# Mutating an antibody Fv against a bacterial DUF3850 domain

The starting design is an antibody Fv modelled across a loop and neighbouring strands of a bacterial DUF3850 domain-containing protein.

Target: MRTDFYEADEFTGSKGQHYATIDSDYRWEKGDEVWLDTAQGRFKLRVTWVVVNVATDGTVTRELLGLRV

Starting design: VH: EVQLVESGGGLVQPGGSLRLSCAASGFIPGIKYMSWVRQAPGKGLEWVATINLNTGSTYYLDSVKGRFTISRDSSKNTLYLQMNSLRAEDTAVYYCAPSQNGRFVYWGQGTLVTVSS VL: DIQMTQSPSSLSASVGDRVTITCKASQNNNGFVAWYQQKPGKAPKTLIYLDDLLDTGVPSRFSGSGSGTDFTLTISSLQPEDFATYFCLQLFGGEWTFGQGTKVEIK

Predicted complex (target, then binder):
Amino acid sequence: MRTDFYEADEFTGSKGQHYATIDSDYRWEKGDEVWLDTAQGRFKLRVTWVVVNVATDGTVTRELLGLRV
Amino acid sequence: EVQLVESGGGLVQPGGSLRLSCAASGFIPGIKYMSWVRQAPGKGLEWVATINLNTGSTYYLDSVKGRFTISRDSSKNTLYLQMNSLRAEDTAVYYCAPSQNGRFVYWGQGTLVTVSS
Amino acid sequence: DIQMTQSPSSLSASVGDRVTITCKASQNNNGFVAWYQQKPGKAPKTLIYLDDLLDTGVPSRFSGSGSGTDFTLTISSLQPEDFATYFCLQLFGGEWTFGQGTKVEIK
């Protein structure tokens, strides 16, 4: 399933900068930590929200919001 | 070393105005939010206002909306709180505090505001 | 708005005791909790952030836990320097909300 990683805004919780898109069925939860290797550098993201999107055609995608730690 | 110095507190009558300043030095790059937090004598902590340093968006405790204005001068690393229509319940020590990664990372020493007849 | 209800409001304990302080959020917004220690006449100091991470220089006897609406600060073995007032803080949703505080006193 398509999985997108974003910065969470620490104050509002809103979706911020996009970090990565991967295809994975790994089940992340709030509090999990993920190392990301991006064009802007390597950092660790602590997952704050997991948002699952289900389209009318049954396609499932996922957004992971997090804070850099 | 990060240092924060609040100033501008004092004694003011109800309905009066004060402008608080917070001079910051030695900030860690990447701080996105600056806030004012207050503490009435003998009481707990209360968040007052926040500014997003990148967008300029501002957020306020409901009881101060329309009376208080948070702002900053990015060229001077200075945060302001303009307080109008002051009330007795605004009496407190006012701290400025930057945040990072979901907490206030530094606190100043505070400046006392007393609103009394 | 989220309310943070902190309990107890005060407690008495002896050196070496295990101390537990709780905060309950009025609703689950999937936010994070930080914990602060404050001594008289001083600014607060961060202990725990993002629910369970120790801030720099904080002793490992402090720990945070919780999920949903219920959050806990634990001091595994109370030390003399730990007598203070403790506050929880939840951030999320466009405001930061403190609990009303817990005073930890010598028994």

Binder residues carry H: (heavy) or L: (light), numbered sequentially along each chain; target residues have no prefix. Every structure and outcome here is computed, not measured.

Phe11, in the target loop, nestles among H:Tyr33, H:Trp47, H:Thr50, H:Tyr59 and L:Trp96. Asp9 pairs with H:Lys32 and H:Tyr33, while CDR-H3 hydrogen-bonds to Glu10. The light chain covers strand residues Thr48 and Trp49 and forms salt bridges from L:Asp51 to Lys30 and L:Asp52 to Arg46. Each step mutates the best design so far, the incumbent.

## Step 1: L:F92D+L:W96I

Does predicted binding get worse or better with L:F92D+L:W96I?

Result: Most likely neither. In CDR-L3, L:Asp92 gives up the phenylalanine's packing on Gly13 and Trp49, while L:Ile96 still meets Phe11. Neither original ring appears essential.

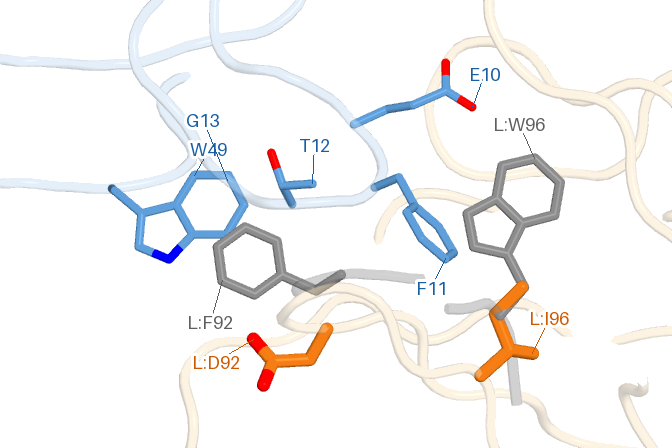
L:F92D+L:W96I near Phe11, Gly13 and Trp49, with old side chains gray, new ones orange and target residues blue. Dashes in these pictures mark polar contacts in a single prediction; some don't hold up in repeat predictions, and the text doesn't count them.

## Step 2: H:Y33L+L:N30L

Does H:Y33L+L:N30L represent an improvement in predicted binding?

Result: No, a regression. In CDR-H1, H:Leu33 retains Glu10 and Phe11 but cannot hydrogen-bond to Asp9, which also loses its H:Lys32 salt bridge. In CDR-L1, L:Leu30 leaves Trp49 for a backbone bond to Lys30. Either loss could matter.

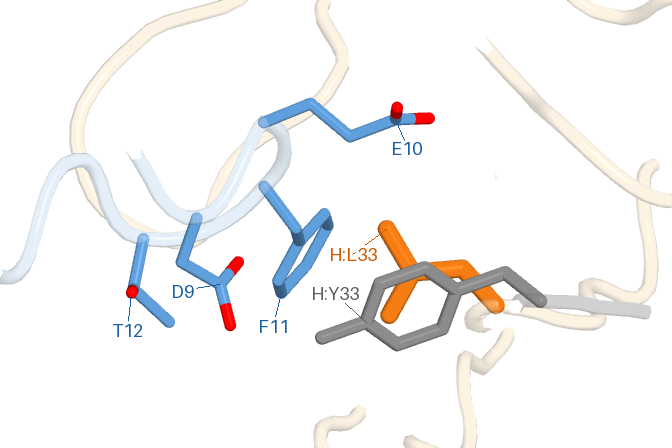
H:Y33L beside Asp9, Glu10 and Phe11.

## Step 3: H:Q100S+L:N30S

Does H:Q100S+L:N30S strengthen, weaken or preserve predicted binding?

Result: Preserves it, by this estimate. Either residue at H:100, in CDR-H3, only grazes Glu10. L:Ser30 stops packing on Trp49 but bonds to it and Lys30 through its backbone, so a small polar residue seems sufficient.

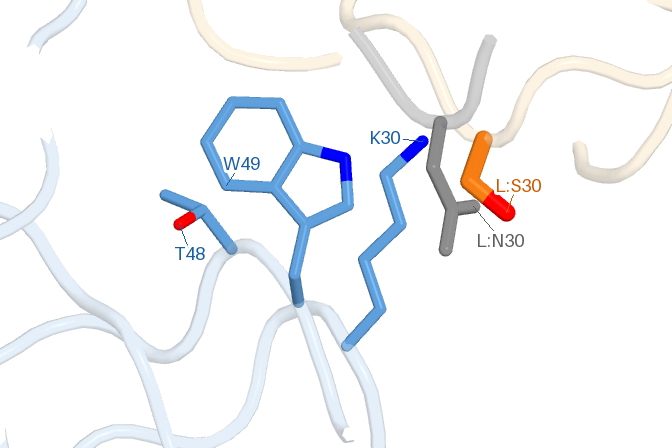
L:N30S beside Lys30 and Trp49.

## Step 4: L:F92W+L:E95D

Does L:F92W+L:E95D improve the predicted affinity?

Result: No, it is steady. L:Trp92 loses the Gly13 and Trp49 packing despite its larger ring, and either acid at L:95 just brushes Phe11. The L:Asp51–Lys30 salt bridge also disappears, apparently at little cost.

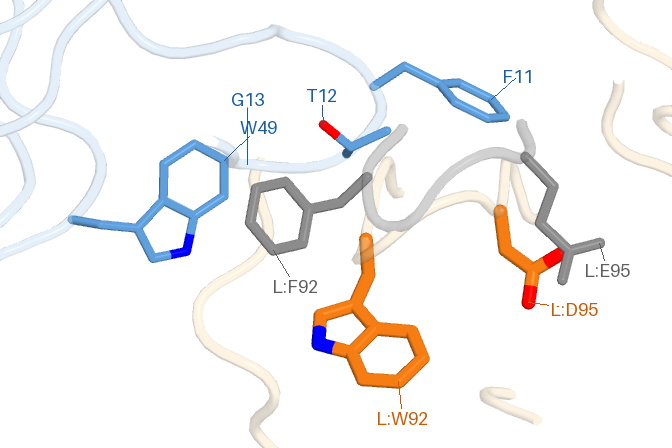
L:F92W+L:E95D near Phe11, Gly13 and Trp49.

## Step 5: H:Q100T+L:F32W+L:L50K

Does H:Q100T+L:F32W+L:L50K make the modelled binder stickier?

Result: No, less sticky. In CDR-L1, L:Trp32 shifts from Lys30 and Thr48 to Arg46 and Leu67. In CDR-L2, L:Lys50 trades leucine's packing on Arg46 for hydrogen bonds to Arg46 and Arg68, and touches Leu67. A positive charge among arginines may be unwelcome. H:Thr100 stays peripheral.

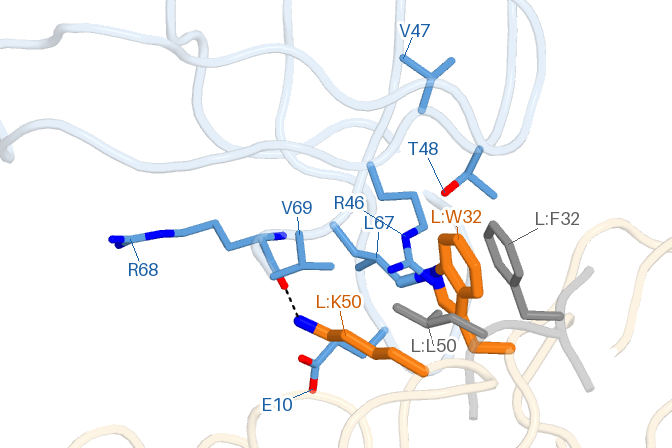
L:F32W+L:L50K near Arg46, Thr48, Leu67 and Arg68.

## Step 6: H:Y33N+H:S99G+L:D52Y

Is binding expected to get worse or better with H:Y33N+H:S99G+L:D52Y?

Result: Worse, most likely. H:Asn33 bonds to Glu10 but loses the tyrosine's packing and Asp9 bond, and H:Lys32 turns to Glu7. H:Gly99 lacks the serine hydroxyl that held Glu10. L:Tyr52 replaces the Arg46 salt bridge with packing and neutral hydrogen bonds. Blame cannot be apportioned.

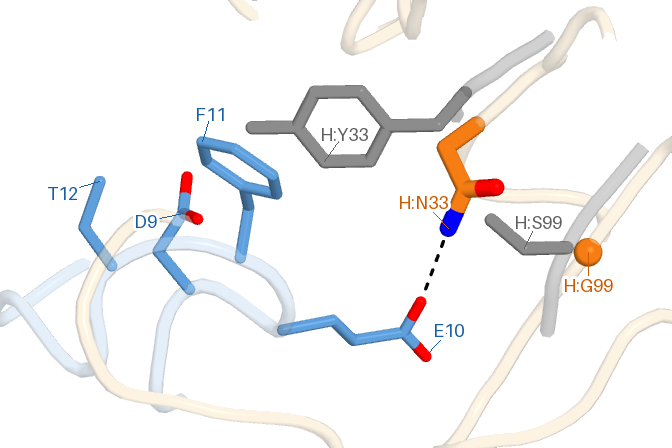
H:Y33N+H:S99G beside Asp9, Glu10 and Phe11.

## Step 7: H:Y59L+L:F92T

Is H:Y59L+L:F92T a predicted improvement?

Result: No, a regression. In CDR-H2, H:Leu59 still touches Phe11, though H:Trp47 no longer does. L:Thr92 drops the Gly13 and Trp49 packing. Steps 1 and 4 tolerate that loss, so suspicion leans toward H:59.

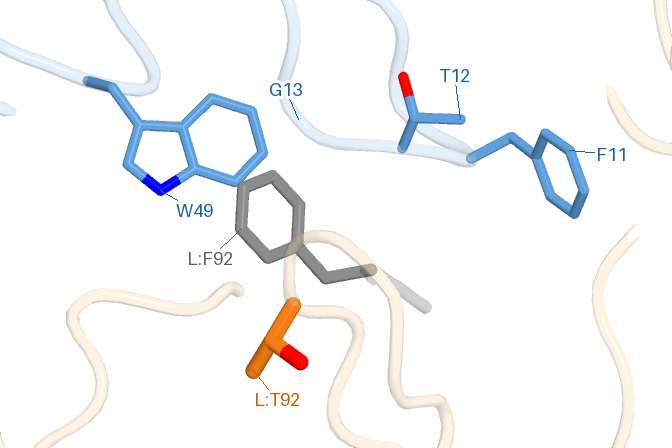
L:F92T near Phe11, Gly13 and Trp49.

## Step 8: H:Q100H+L:G94L

Is H:Q100H+L:G94L expected to strengthen, weaken or preserve binding?

Result: Strengthens, by this estimate, and the variant becomes the incumbent. L:Leu94 exchanges glycine's backbone bond with Phe11 for packing on Phe11 and Thr12, while H:Trp47 leaves Phe11. H:His100 only skims Glu10. Added nonpolar contact is a plausible cause, though neither mutation is tested alone.

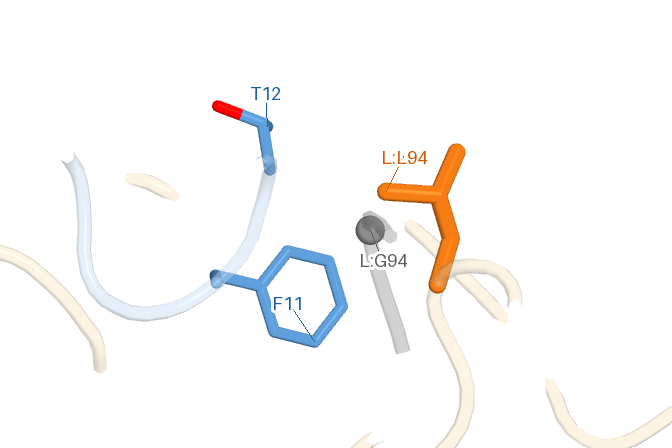
L:G94L beside Phe11 and Thr12.

## Step 9: H:Y33W+L:N29I+L:L91V

Does H:Y33W+L:N29I+L:L91V improve the computed affinity?

Result: No, it drops sharply. H:Trp33 packs on the same three residues as tyrosine but loses the Asp9 hydrogen bond. The shorter L:Val91 gives up the Phe11 contact that leucine makes in the incumbent. L:29 has no lasting contact before or after. The missing bond may contribute.

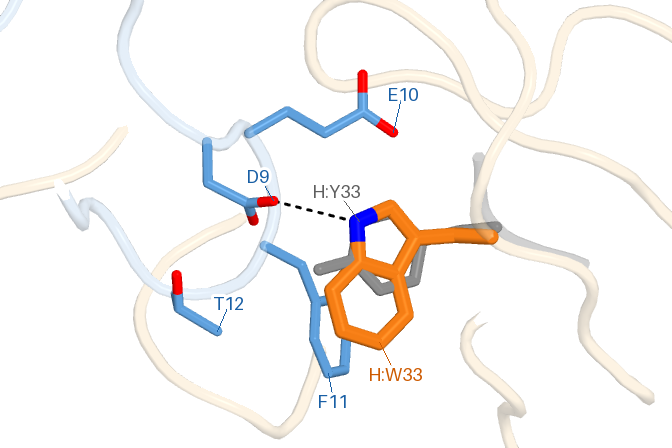
H:Y33W beside Asp9, Glu10 and Phe11.

## Step 10: H:G102Q+L:L91P

Is H:G102Q+L:L91P predicted to make the binder stickier?

Result: Yes, stickier, and this is the new incumbent. In CDR-H3, H:Gln102 keeps glycine's backbone bond to Glu10, adds a side-chain bond to Glu10's backbone, and packs on Glu10 and Leu67. L:Pro91 leaves Phe11, while H:Trp47 returns to it and L:Phe32 reaches Arg46. Glutamine's reach may help, but proline could also reshape CDR-L3.

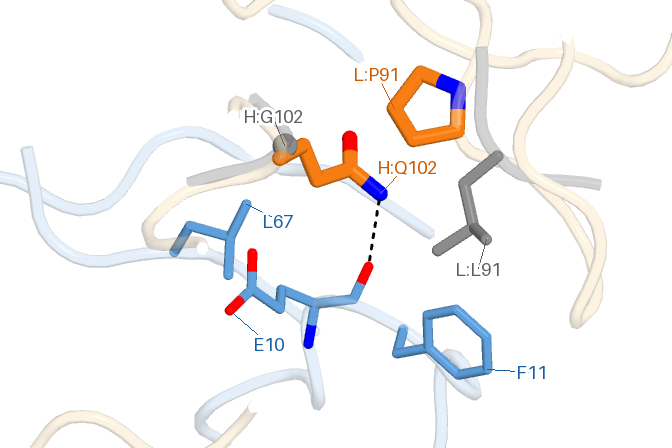
H:G102Q+L:L91P near Glu10, Phe11 and Leu67.

## Step 11: L:N29T+L:L94G

Does modelled binding get worse or better with L:N29T+L:L94G?

Result: Most likely neither. In CDR-L1, L:Thr29 gains a backbone bond to Lys30, while L:Gly94 surrenders the packing on Phe11 and Thr12, and H:Tyr59 picks up Thr12. Gains and losses may cancel. The incumbent stands.

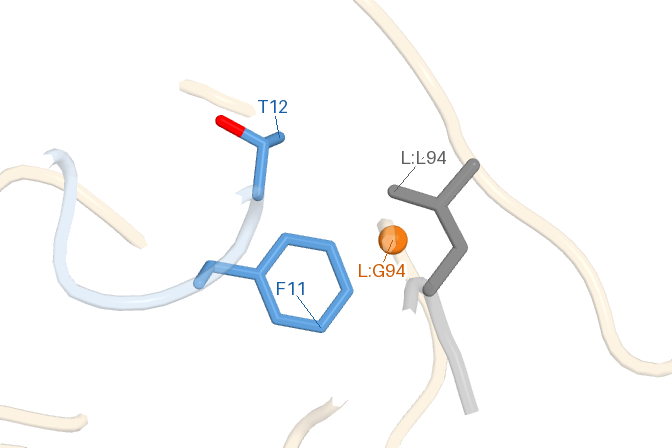
L:L94G beside Phe11 and Thr12.

## Step 12: H:N101L+L:W96F

Does H:N101L+L:W96F represent a computed improvement?

Result: No, a regression. In CDR-H3, H:Leu101 keeps its backbone bond to Glu10 but swaps asparagine's bond to the Arg68 backbone for packing on Leu67 and Val69. L:Phe96 still meets Phe11. The H:Ser99–Glu10 bond and H:Trp47–Phe11 contact vanish; the new packing seemingly fails to compensate.

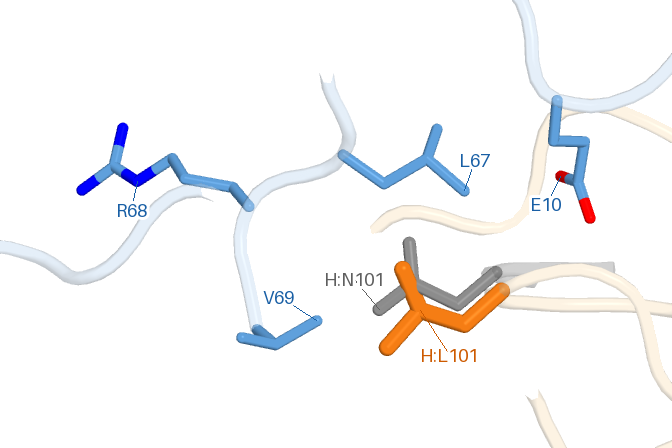
H:N101L near Glu10, Leu67, Arg68 and Val69.

## Step 13: H:Y59L+L:L50W+L:W96Y

Does H:Y59L+L:L50W+L:W96Y strengthen, weaken or preserve modelled binding?

Result: Weakens it greatly, by this estimate. In the incumbent, H:Tyr59 and L:Trp96 flank Phe11, while L:Leu50 lies against Leu67 and bonds to Arg46 through its backbone. The variant cannot be placed reliably on the target, so its contacts offer no explanation.

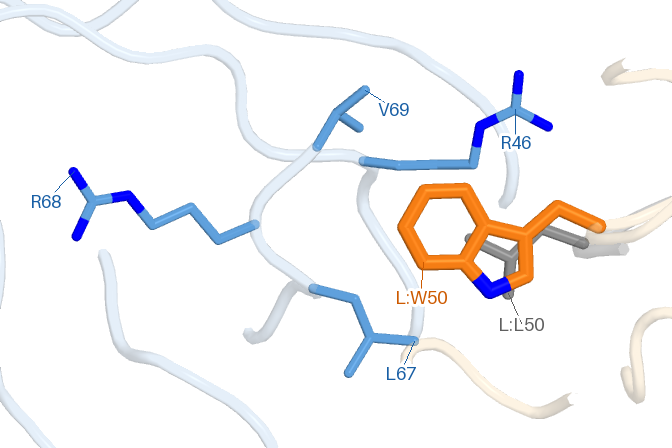
L:L50W near Arg46, Leu67 and Val69.

## Step 14: H:Y33F+H:Y59T

Does H:Y33F+H:Y59T improve the expected affinity?

Result: No, it falls steeply. H:Phe33 keeps Glu10 and Phe11 but, lacking a hydroxyl, releases Asp9, as does H:Lys32. H:Thr59 still touches Phe11 with a smaller side chain. This suggests the H:Tyr33 hydroxyl matters, although H:Y59T may share the cost.

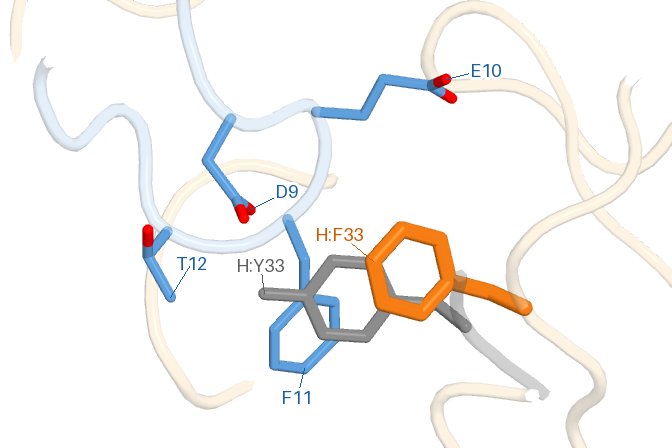
H:Y33F beside Asp9, Glu10 and Phe11.

## Step 15: H:Y59W+L:L50F

Does H:Y59W+L:L50F make the binder stickier in the prediction?

Result: No, less sticky. Both larger residues keep their contacts and add more: H:Trp59 reaches Thr12, and L:Phe50 reaches Val69. However, H:Asn101 loses its Arg68 bond and H:Gln102 its backbone bond to Glu10. The added bulk may displace CDR-H3.

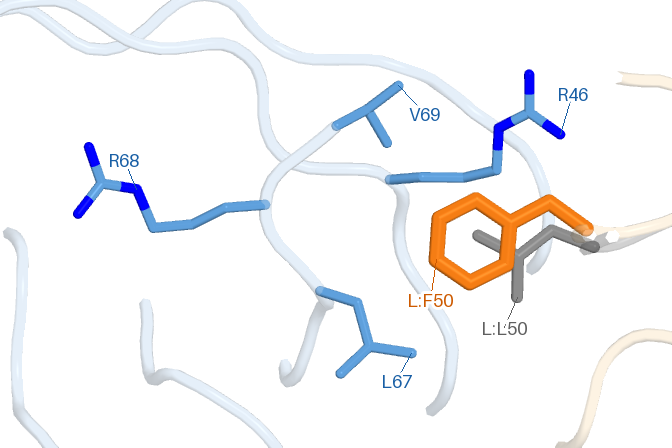
L:L50F near Arg46, Leu67 and Val69.

## Step 16: H:N101L+L:N29T+L:W96F

Is predicted binding worse or better with H:N101L+L:N29T+L:W96F?

Result: Better, most likely, and the variant becomes the incumbent. H:Leu101 retains only its backbone bond to Glu10, L:Phe96 packs on Phe11, and L:Phe32 takes over Leu67 from L:Leu50. Step 12 loses the same Arg68, H:Ser99 and H:Trp47 contacts and differs only by L:N29T, so that mutation makes the difference here. Threonine may settle CDR-L1 for its backbone bond to Lys30. That bond alone guarantees nothing: it also appears in step 11 and, with asparagine, in step 15.

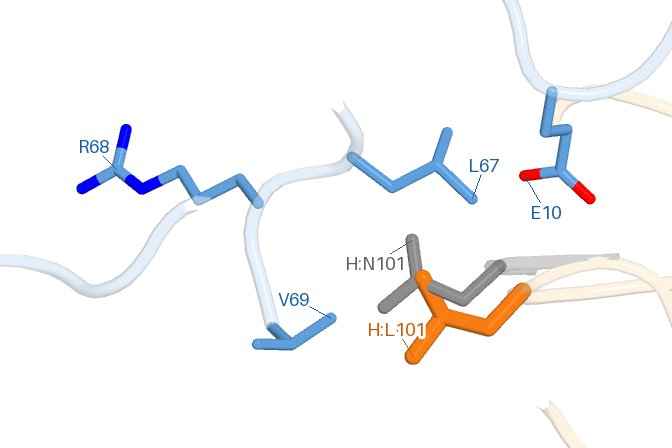
H:N101L near Glu10, Leu67 and Arg68.

## The final design

The best design combines the mutations of steps 8, 10 and 16. It is predicted to bind far better than the start, with a confidently modelled interface.

Final design: VH: EVQLVESGGGLVQPGGSLRLSCAASGFIPGIKYMSWVRQAPGKGLEWVATINLNTGSTYYLDSVKGRFTISRDSSKNTLYLQMNSLRAEDTAVYYCAPSHLQRFVYWGQGTLVTVSS VL: DIQMTQSPSSLSASVGDRVTITCKASQNTNGFVAWYQQKPGKAPKTLIYLDDLLDTGVPSRFSGSGSGTDFTLTISSLQPEDFATYFCLQPFGLEFTFGQGTKVEIK

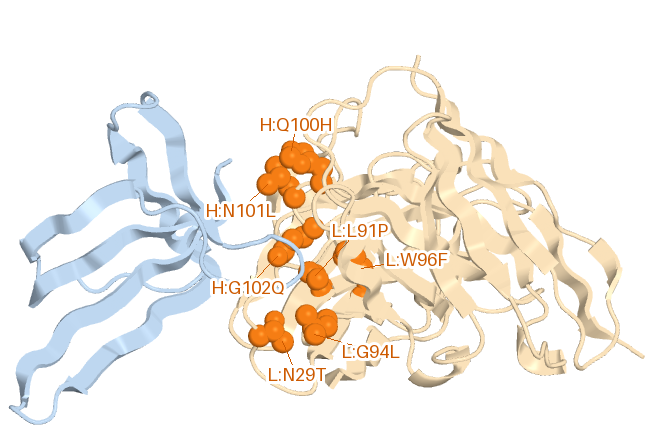
The whole final complex, with the target pale blue, the binder pale orange and side chains that differ from the start as orange spheres.

## What this target wants

The predictions favor a close grip on the Asp9–Thr12 loop. Asp9 suits a positive charge at H:32 and tyrosine at H:33, whose hydroxyl bonds to it while the ring packs on Glu10 and Phe11. Phe11 and Thr12 suit nonpolar surfaces from H:Thr50, H:Tyr59, L:Leu94 and L:Phe96. Glu10 takes hydrogen bonds from the H:101 backbone and the long, polar H:Gln102, which arrives together with L:Pro91.

On the light-chain side, the predictions favor L:Thr29 and L:Gly31 offering backbone bonds to Lys30, L:Asn30 against Trp49, L:Phe32 across the strands, and an acid at L:52 facing Arg46. L:92 and H:100 appear tolerant.

They disfavor replacing H:Tyr33 or H:Tyr59, and placing lysine or an aromatic ring at L:50. Every such variant fares worse, though each carries other mutations too. H:Leu101 and L:Phe96 are favored together only alongside L:Thr29, so judge combinations as a whole.